# Reading a minibinder interface on twitching mobility protein

The target is twitching mobility protein from Betaproteobacteria, possibly just one domain of it. Its site is a surface of beta strands and adjoining loops, carrying both nonpolar and charged side chains.

Target sequence: MERDQASKFVNDLLRLLVARNGSDLFLTADFPPAVKVDGRVTKVSPQPLTPQHTMALARSIMNDKQAAEFERTKECNFAIAPTGIGRFRVNAFVQQGCVGLVLRTIPQTLPTIDSLGLPQVLKDVASTKRGW

Starting 78-residue minibinder: SDIDRLIRKFDRILRRLRRDPEFAKILRIEASSVINDAMLQYPSNSPEYRRALRKLRRVARRYPGAEGAIEAIDEALR

The predicted pose of the binder on its target:
Amino acid sequence: MERDQASKFVNDLLRLLVARNGSDLFLTADFPPAVKVDGRVTKVSPQPLTPQHTMALARSIMNDKQAAEFERTKECNFAIAPTGIGRFRVNAFVQQGCVGLVLRTIPQTLPTIDSLGLPQVLKDVASTKRGW
Amino acid sequence: SDIDRLIRKFDRILRRLRRDPEFAKILRIEASSVINDAMLQYPSNSPEYRRALRKLRRVARRYPGAEGAIEAIDEALR
Repeated sequence: MERDQASKFVNDLLRLLVARNGSDLFLTADFPPAVKVDGRVTKVSPQPLTPQHTMALARSIMNDKQAAEFERTKECNFAIAPTGIGRFRVNAFVQQGCVGLVLRTIPQTLPTIDSLGLPQVLKDVASTKRGW
Repeated sequence: SDIDRLIRKFDRILRRLRRDPEFAKILRIEASSVINDAMLQYPSNSPEYRRALRKLRRVARRYPGAEGAIEAIDEALR
């Protein structure tokens, strides 16, 4: 599978995830692509992915540094922001010799609070993630 | 806390694993993603990292069919 074909396939699935207001896209060998929407997981294609497909899909969204890390450690965690689609956190890992991917939506940042005229303290609360 | 949320999520996933054999492969990779998130909360091999992984392992030991999760946690604790 060519990298451009694999990248397009992932992007099409991410568009579907966003369109359904889903939280997670799951890509694993010998199972169809699946999404989680409102806590329920459903298949979004009738065809199971092959182990070769999941490897190609993972490589299509990794840069060379991420791919090297993945080959060395069997894990890679990063974010992607495909143009016109959204922002996603990616967990990539090897499980039982096969590549698995979980892609999760990252909530969009709020509109610029300066354009809304809100006090700075509200901007901090609205954009702050939970602390450690 | 964030780790307590991850532990509860992990427990829910593993509880479903036995009840939902059609989606078992998805539930297994979702569980692996939770283990991975927990590992990222703390510096590698820190006392907190090890404590978090031991808590997840304790949960996994309660569920038949979670042997893969136990193996992954044991590898991370090696």

All structures and outcomes here are computational predictions, untested by experiment. Replacements always refer to the binder, and each mutant is built on and compared with the running best, initially the starting design.

## Helix 1 and the following loop

In K9S+E22K, binder Lys9 starts near the target's like-charged Arg104, and binder Glu22 forms a salt bridge with target Lys43. The mutant is predicted to diminish binding sharply. It has no reliable placement on the target, perhaps because Lys22 turns an attraction into a repulsion.

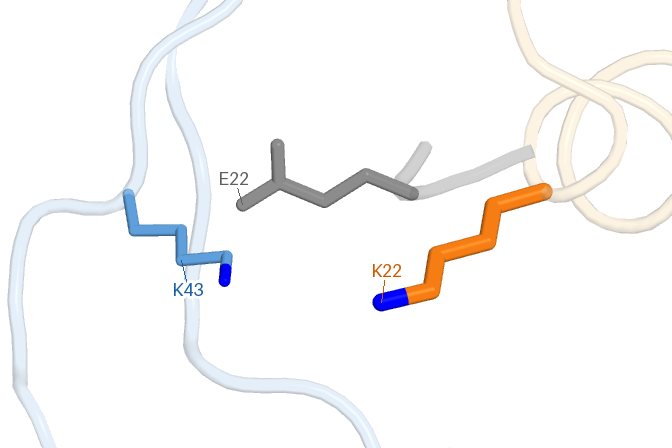
E22K overlaid on the earlier pose beside target Lys43, with the old side chain gray, the new one orange and target residues blue. Here and below, any dashes link polar atoms that lie close in one sampled model; a bond that most other predictions lack is treated as absent in the text.

R5Y+R16T changes binder Arg5, which has no lasting target contact, and Arg16, which grazes target Gly39. The modelled interaction gets much weaker. The binder shifts and neither new residue holds a contact, leaving the loss unexplained.

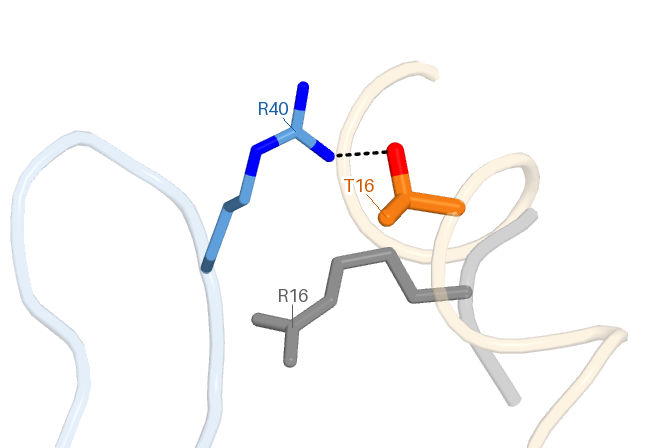
R16T near target Arg40, with the old binder overlaid on the new pose.

## The nonpolar patch and its charged edge

F23H+I29K replaces binder Phe23, which lies against target Phe31, Val41, Thr42 and Lys43, and binder Ile29, nestled among target Phe26, Thr28, Phe93 and Val102. By the model, this mutant is far less likely to bind. No dependable pose emerges; burying lysine's charge among nonpolar groups is probably costly.

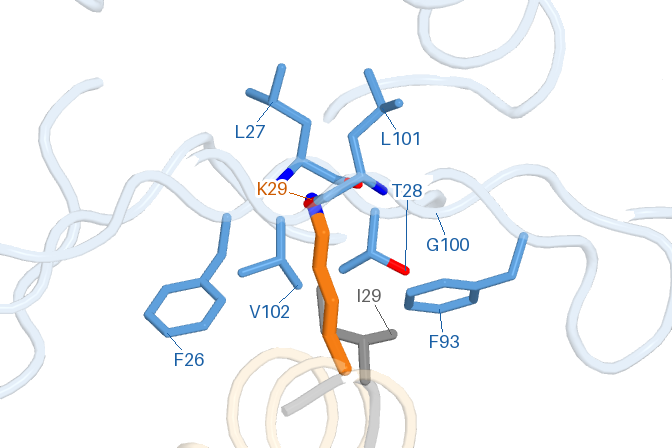
I29K overlaid on the earlier pose among target Phe26, Thr28, Phe93 and Val102.

E30H+D37Y removes two acids. Binder Glu30 touches target Phe26 and pairs with Lys36, despite nearby Asp24, while binder Asp37 pairs with target Arg89 and Arg104. Predicted binding drops steeply. The placement becomes uncertain, plausibly because neither replacement can supply those salt bridges.

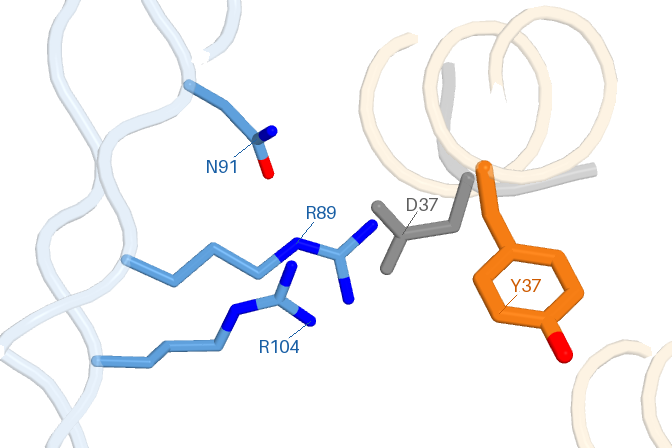
D37Y overlaid on the earlier pose near target Arg89, Asn91 and Arg104.

Next is I26L+R28N+S32A. Binder Ile26 contacts target Phe26, Phe31, Ala34 and Val41; binder Arg28 brushes target Gln95; and binder Ser32 touches target Phe93 and hydrogen-bonds to Gln95. Modelled binding is essentially unchanged, so the running best stays. In a shifted pose, Leu26 keeps all its partners but Ala34, Ala32 retains Phe93, and Asn28's backbone bonds to Gln95. New helix 4 contacts with target Gln95 and Gln96 may offset the loss of binder Glu22's salt bridge.

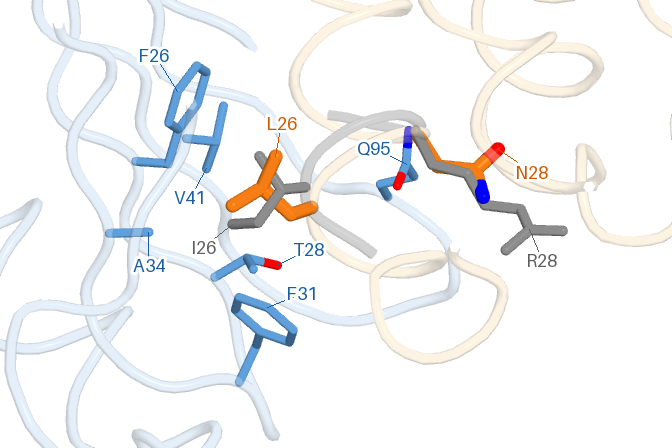
I26L+R28N with target Phe26, Phe31, Ala34, Val41 and Gln95.

I29L+E30L alters the binder isoleucine between target Phe26 and Phe93 and the glutamate paired with target Lys36. The modelled interaction weakens. The pose moves, and although Leu29 keeps the same neighbors, Leu30 retains only target Phe26. The missing salt bridge is a likely cause, though leucine's different branching at 29 could also matter.

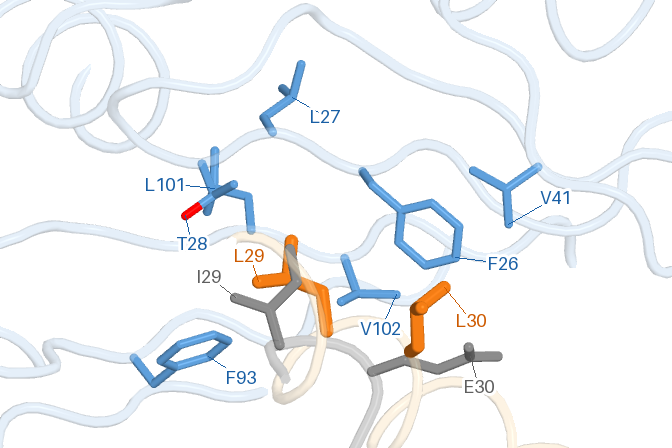
I29L+E30L among target Phe26, Thr28, Val41, Phe93 and Val102.

## Along helix 2 and its flanks

N36D+E75D changes binder Asn36, hydrogen-bonded to the target's Glu75, and the binder's own Glu75, which has no persistent contact. This pair is predicted to boost binding and becomes the running best. The binder repositions: Asp36 meets target Ala126, hydrogen-bonds to Thr128 and forms a salt bridge with Arg130, while binder Asp75 skims target Lys129. These contacts near the end of the target sequence may explain the gain.

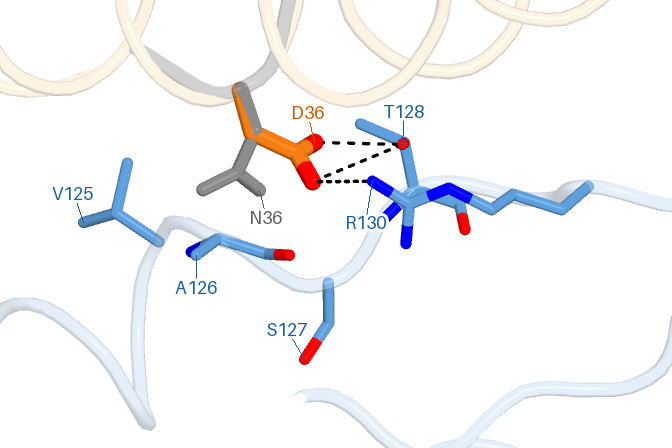
N36D near target Ala126, Thr128 and Arg130, with the old binder overlaid on the new pose.

E22L+R28A replaces binder Glu22, still paired with target Lys43, and binder Arg28, now resting against target Trp132. Binding is much less likely, by the model. The binder finds no convincing position, possibly because leucine cannot pair with lysine and alanine offers tryptophan little surface.

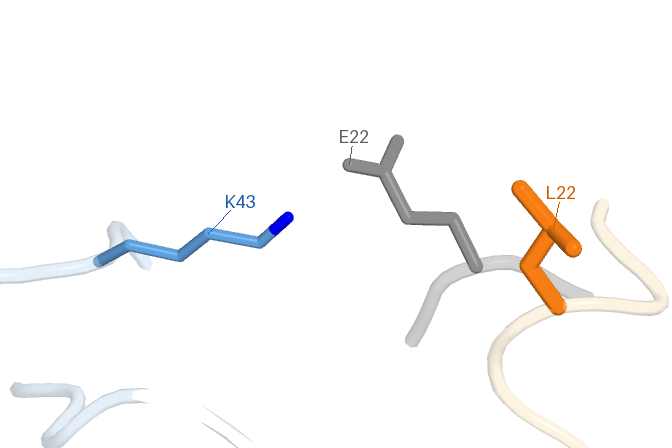
E22L overlaid on the earlier pose beside target Lys43.

R28K+I29A+D36F involves binder Arg28 on target Trp132, binder Ile29 against target Phe26, Thr28, Phe93 and Gln95, and binder Asp36 bonded to target Thr128 and Arg130. The predicted interaction is far weaker. After a shift, Lys28 only grazes target Gln95, Ala29 keeps just Phe93, and Phe36 lies against Glu75, Asn91 and Phe93. Lost packing and lost polar bonds probably both contribute.

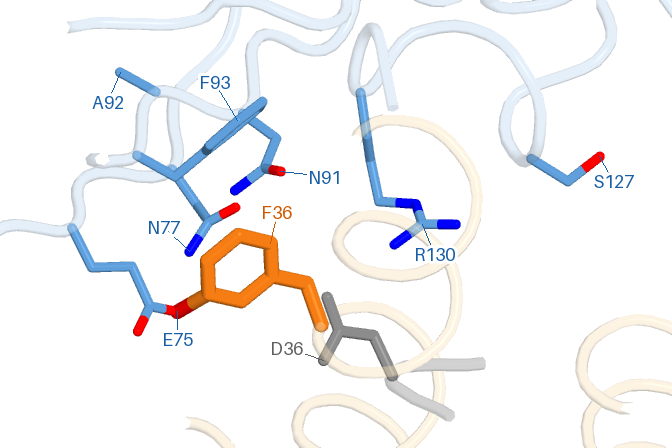
D36F with target Glu75, Asn91, Phe93 and Arg130.

In K25H+I26L+R28E, binder Lys25 starts against target Thr28 and Gln95, bonding to the Ala29 backbone. Binder Ile26 touches target Phe26, Phe31 and Val41, and binder Arg28 touches Trp132. The combination is predicted to diminish binding greatly. His25 and Glu28 gain hydrogen bonds to target Thr28 and Trp132 respectively, but in the altered pose Leu26 loses Val41 and binder Ile29 loses Phe26. Poorer nonpolar packing may outweigh the new bonds.

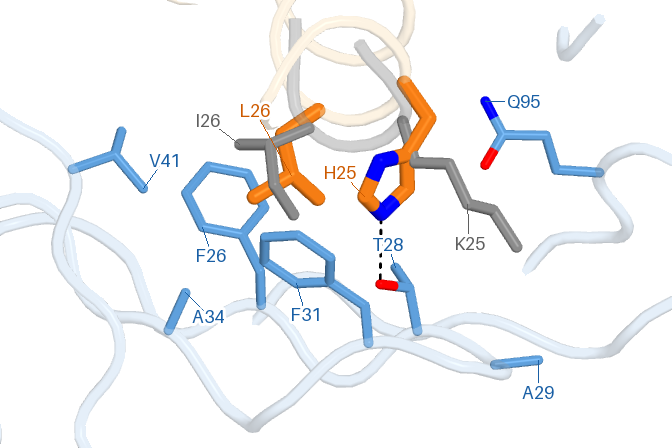
K25H+I26L near target Phe26, Thr28, Phe31, Val41 and Gln95.

E30Y+A31R replaces binder Glu30, which contacts target Phe26 and pairs with Lys36, and binder Ala31, which touches target Trp132. Modelled binding falls heavily. No pose is trustworthy; tyrosine forfeits the salt bridge, and arginine may be too bulky for alanine's place.

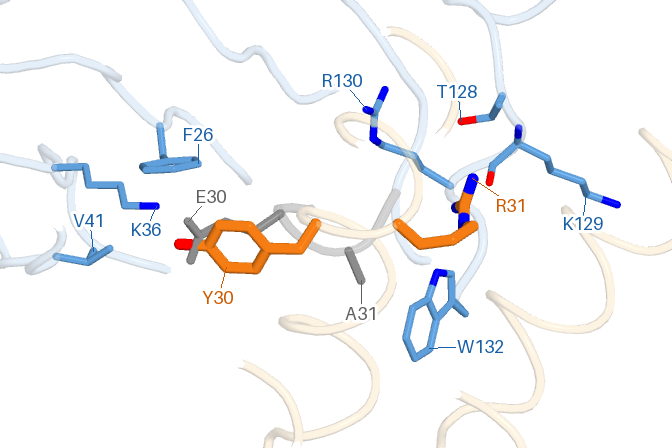
E30Y+A31R overlaid on the earlier pose near target Phe26, Lys36, Arg130 and Trp132.

L27Y+D36Q changes binder Leu27, which has no regular target partner, and binder Asp36, bonded to target Thr128 and Arg130. The modelled interaction gets stronger, and this mutant takes over as the running best. The binder shifts again, with Tyr27 just reaching target Val41. Gln36 lies against target Phe93 and hydrogen-bonds to Asn91 and the Ala92 backbone. Its long, neutral amide seems suited to these strands, though Tyr27 may share the credit.

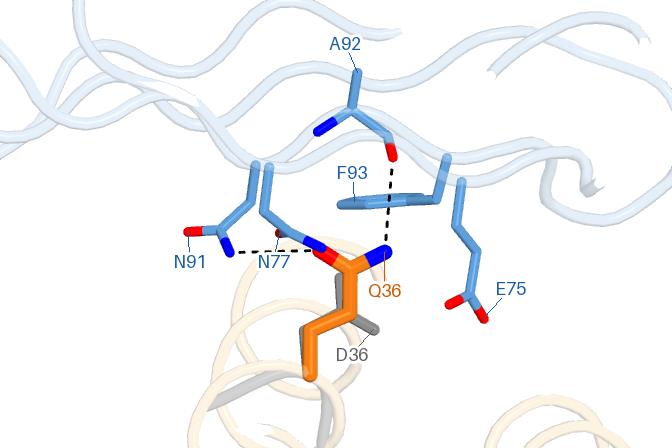
D36Q near target Asn91, Ala92 and Phe93, with the old binder overlaid on the new pose.

## The strand face under helix 2

I29A+D37E alters binder Ile29, among target Phe26, Thr28, Phe93 and Val102, and binder Asp37, bonded to target Asn91 and Arg104. The model makes this mutant less likely to bind. Ala29 reaches only Phe93, and Glu37 keeps the Arg104 salt bridge but loses Asn91. Alanine probably leaves the nonpolar patch underfilled.

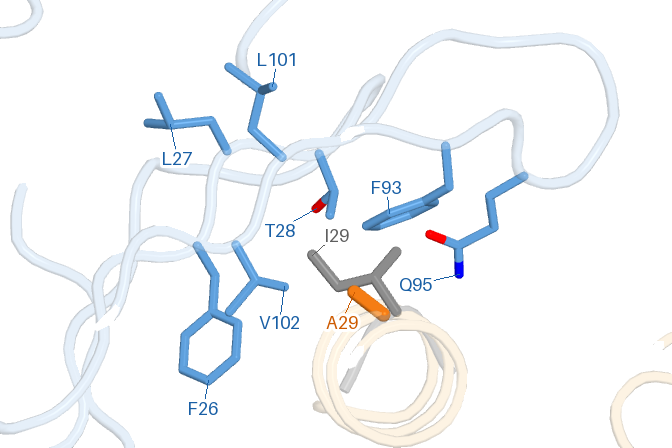
I29A among target Phe26, Thr28, Phe93 and Val102.

L17Y+I29A combines the same isoleucine replacement with one at binder Leu17, which makes no stable target contact. A large drop in binding is predicted. Tyr17 gains no partner, while Ala29 touches target Phe93 and bonds to Gln95 through its backbone. Lost packing again looks responsible, although the contacts do not explain why this drop is larger.

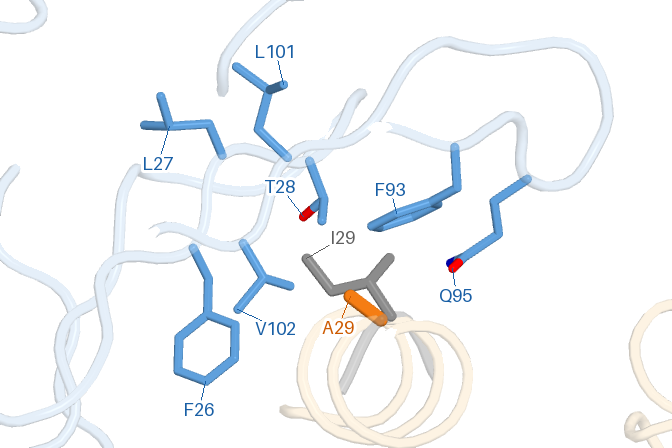
I29A with target Phe26, Phe93, Gln95 and Val102.

K9R+E30F+Q36A changes binder Lys9 near target Arg104, binder Glu30 paired with target Lys36, and binder Gln36 bonded to target Asn91 and Ala92. The computed interaction becomes much weaker. The model cannot place the binder with confidence, plausibly because two polar anchors disappear while the repulsion at position 9 remains.

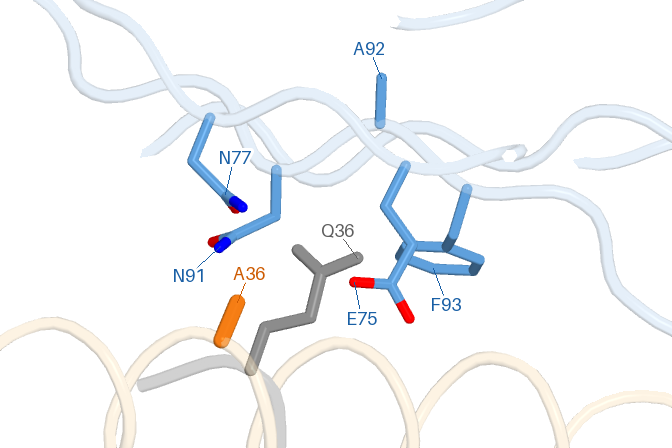
Q36A overlaid on the earlier pose near target Asn91, Ala92 and Phe93.

## The loop and helix 4

F23Y+S32Q+G68D replaces binder Phe23, against target Phe31, Val41, Thr42 and Lys43; binder Ser32, touching target Phe93 and bonded to Gln95; and binder Gly68, which lacks a steady partner. The mutant is predicted to boost binding and becomes the running best. Tyr23 keeps the ring's contacts and adds a hydrogen bond to the Lys43 backbone. Asp68 meets target Gln95 and bonds to Gln96, while Gln32 retains only Phe93. The added bonds may outweigh those lost, including binder Gln36's to target Asn91, but no replacement is tested alone.

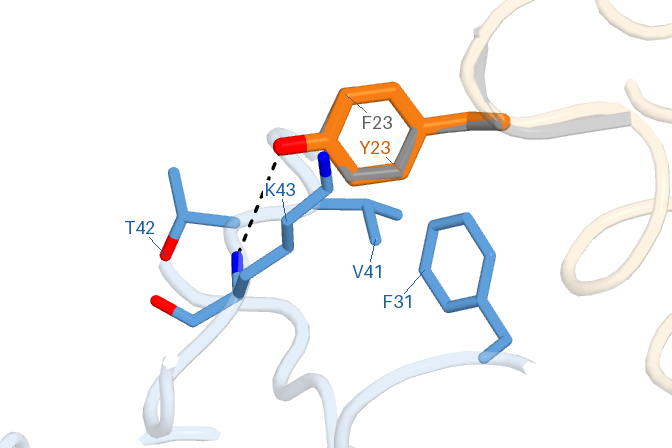
F23Y against target Phe31, Val41, Thr42 and Lys43.

## What the target asks of a binder

The overall best design carries F23Y+L27Y+S32Q+N36Q+G68D+E75D. Its modelled interface is confident, and by the model it is far more likely to bind than the starting design.

Final sequence: SDIDRLIRKFDRILRRLRRDPEYAKIYRIEAQSVIQDAMLQYPSNSPEYRRALRKLRRVARRYPGAEDAIEAIDDALR

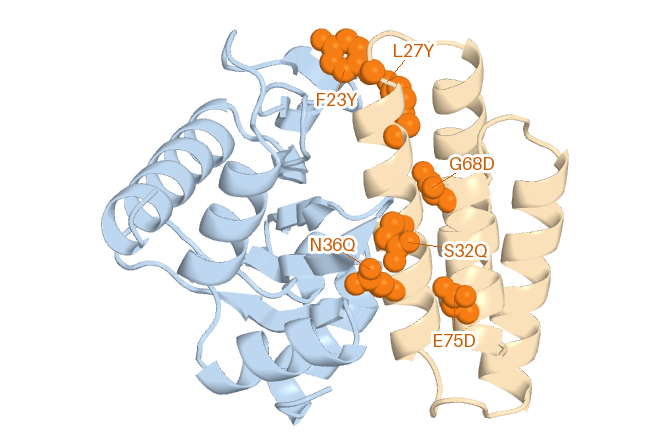
The final complex, with the target pale blue, the binder pale orange and side chains that differ from the start as orange spheres.

Every mutant combines replacements, so individual preferences are inferences. The predictions favor a nonpolar center: an aromatic ring at binder position 23, ideally tyrosine, and isoleucines at 26 and 29, together covering target Phe26, Phe31, Val41, Phe93 and Val102. Around it they favor binder acids facing target bases, with Glu22 at Lys43, Glu30 at Lys36, and Asp37 at Arg89 and Arg104. Binder Gln36 supplies hydrogen bonds to the strands, and Asp68 extends the interface to target Gln96.

They argue against shrinking or charging binder position 29, removing the acids at 22, 30 or 37, and putting alanine or phenylalanine at 36 in place of a hydrogen-bonding side chain.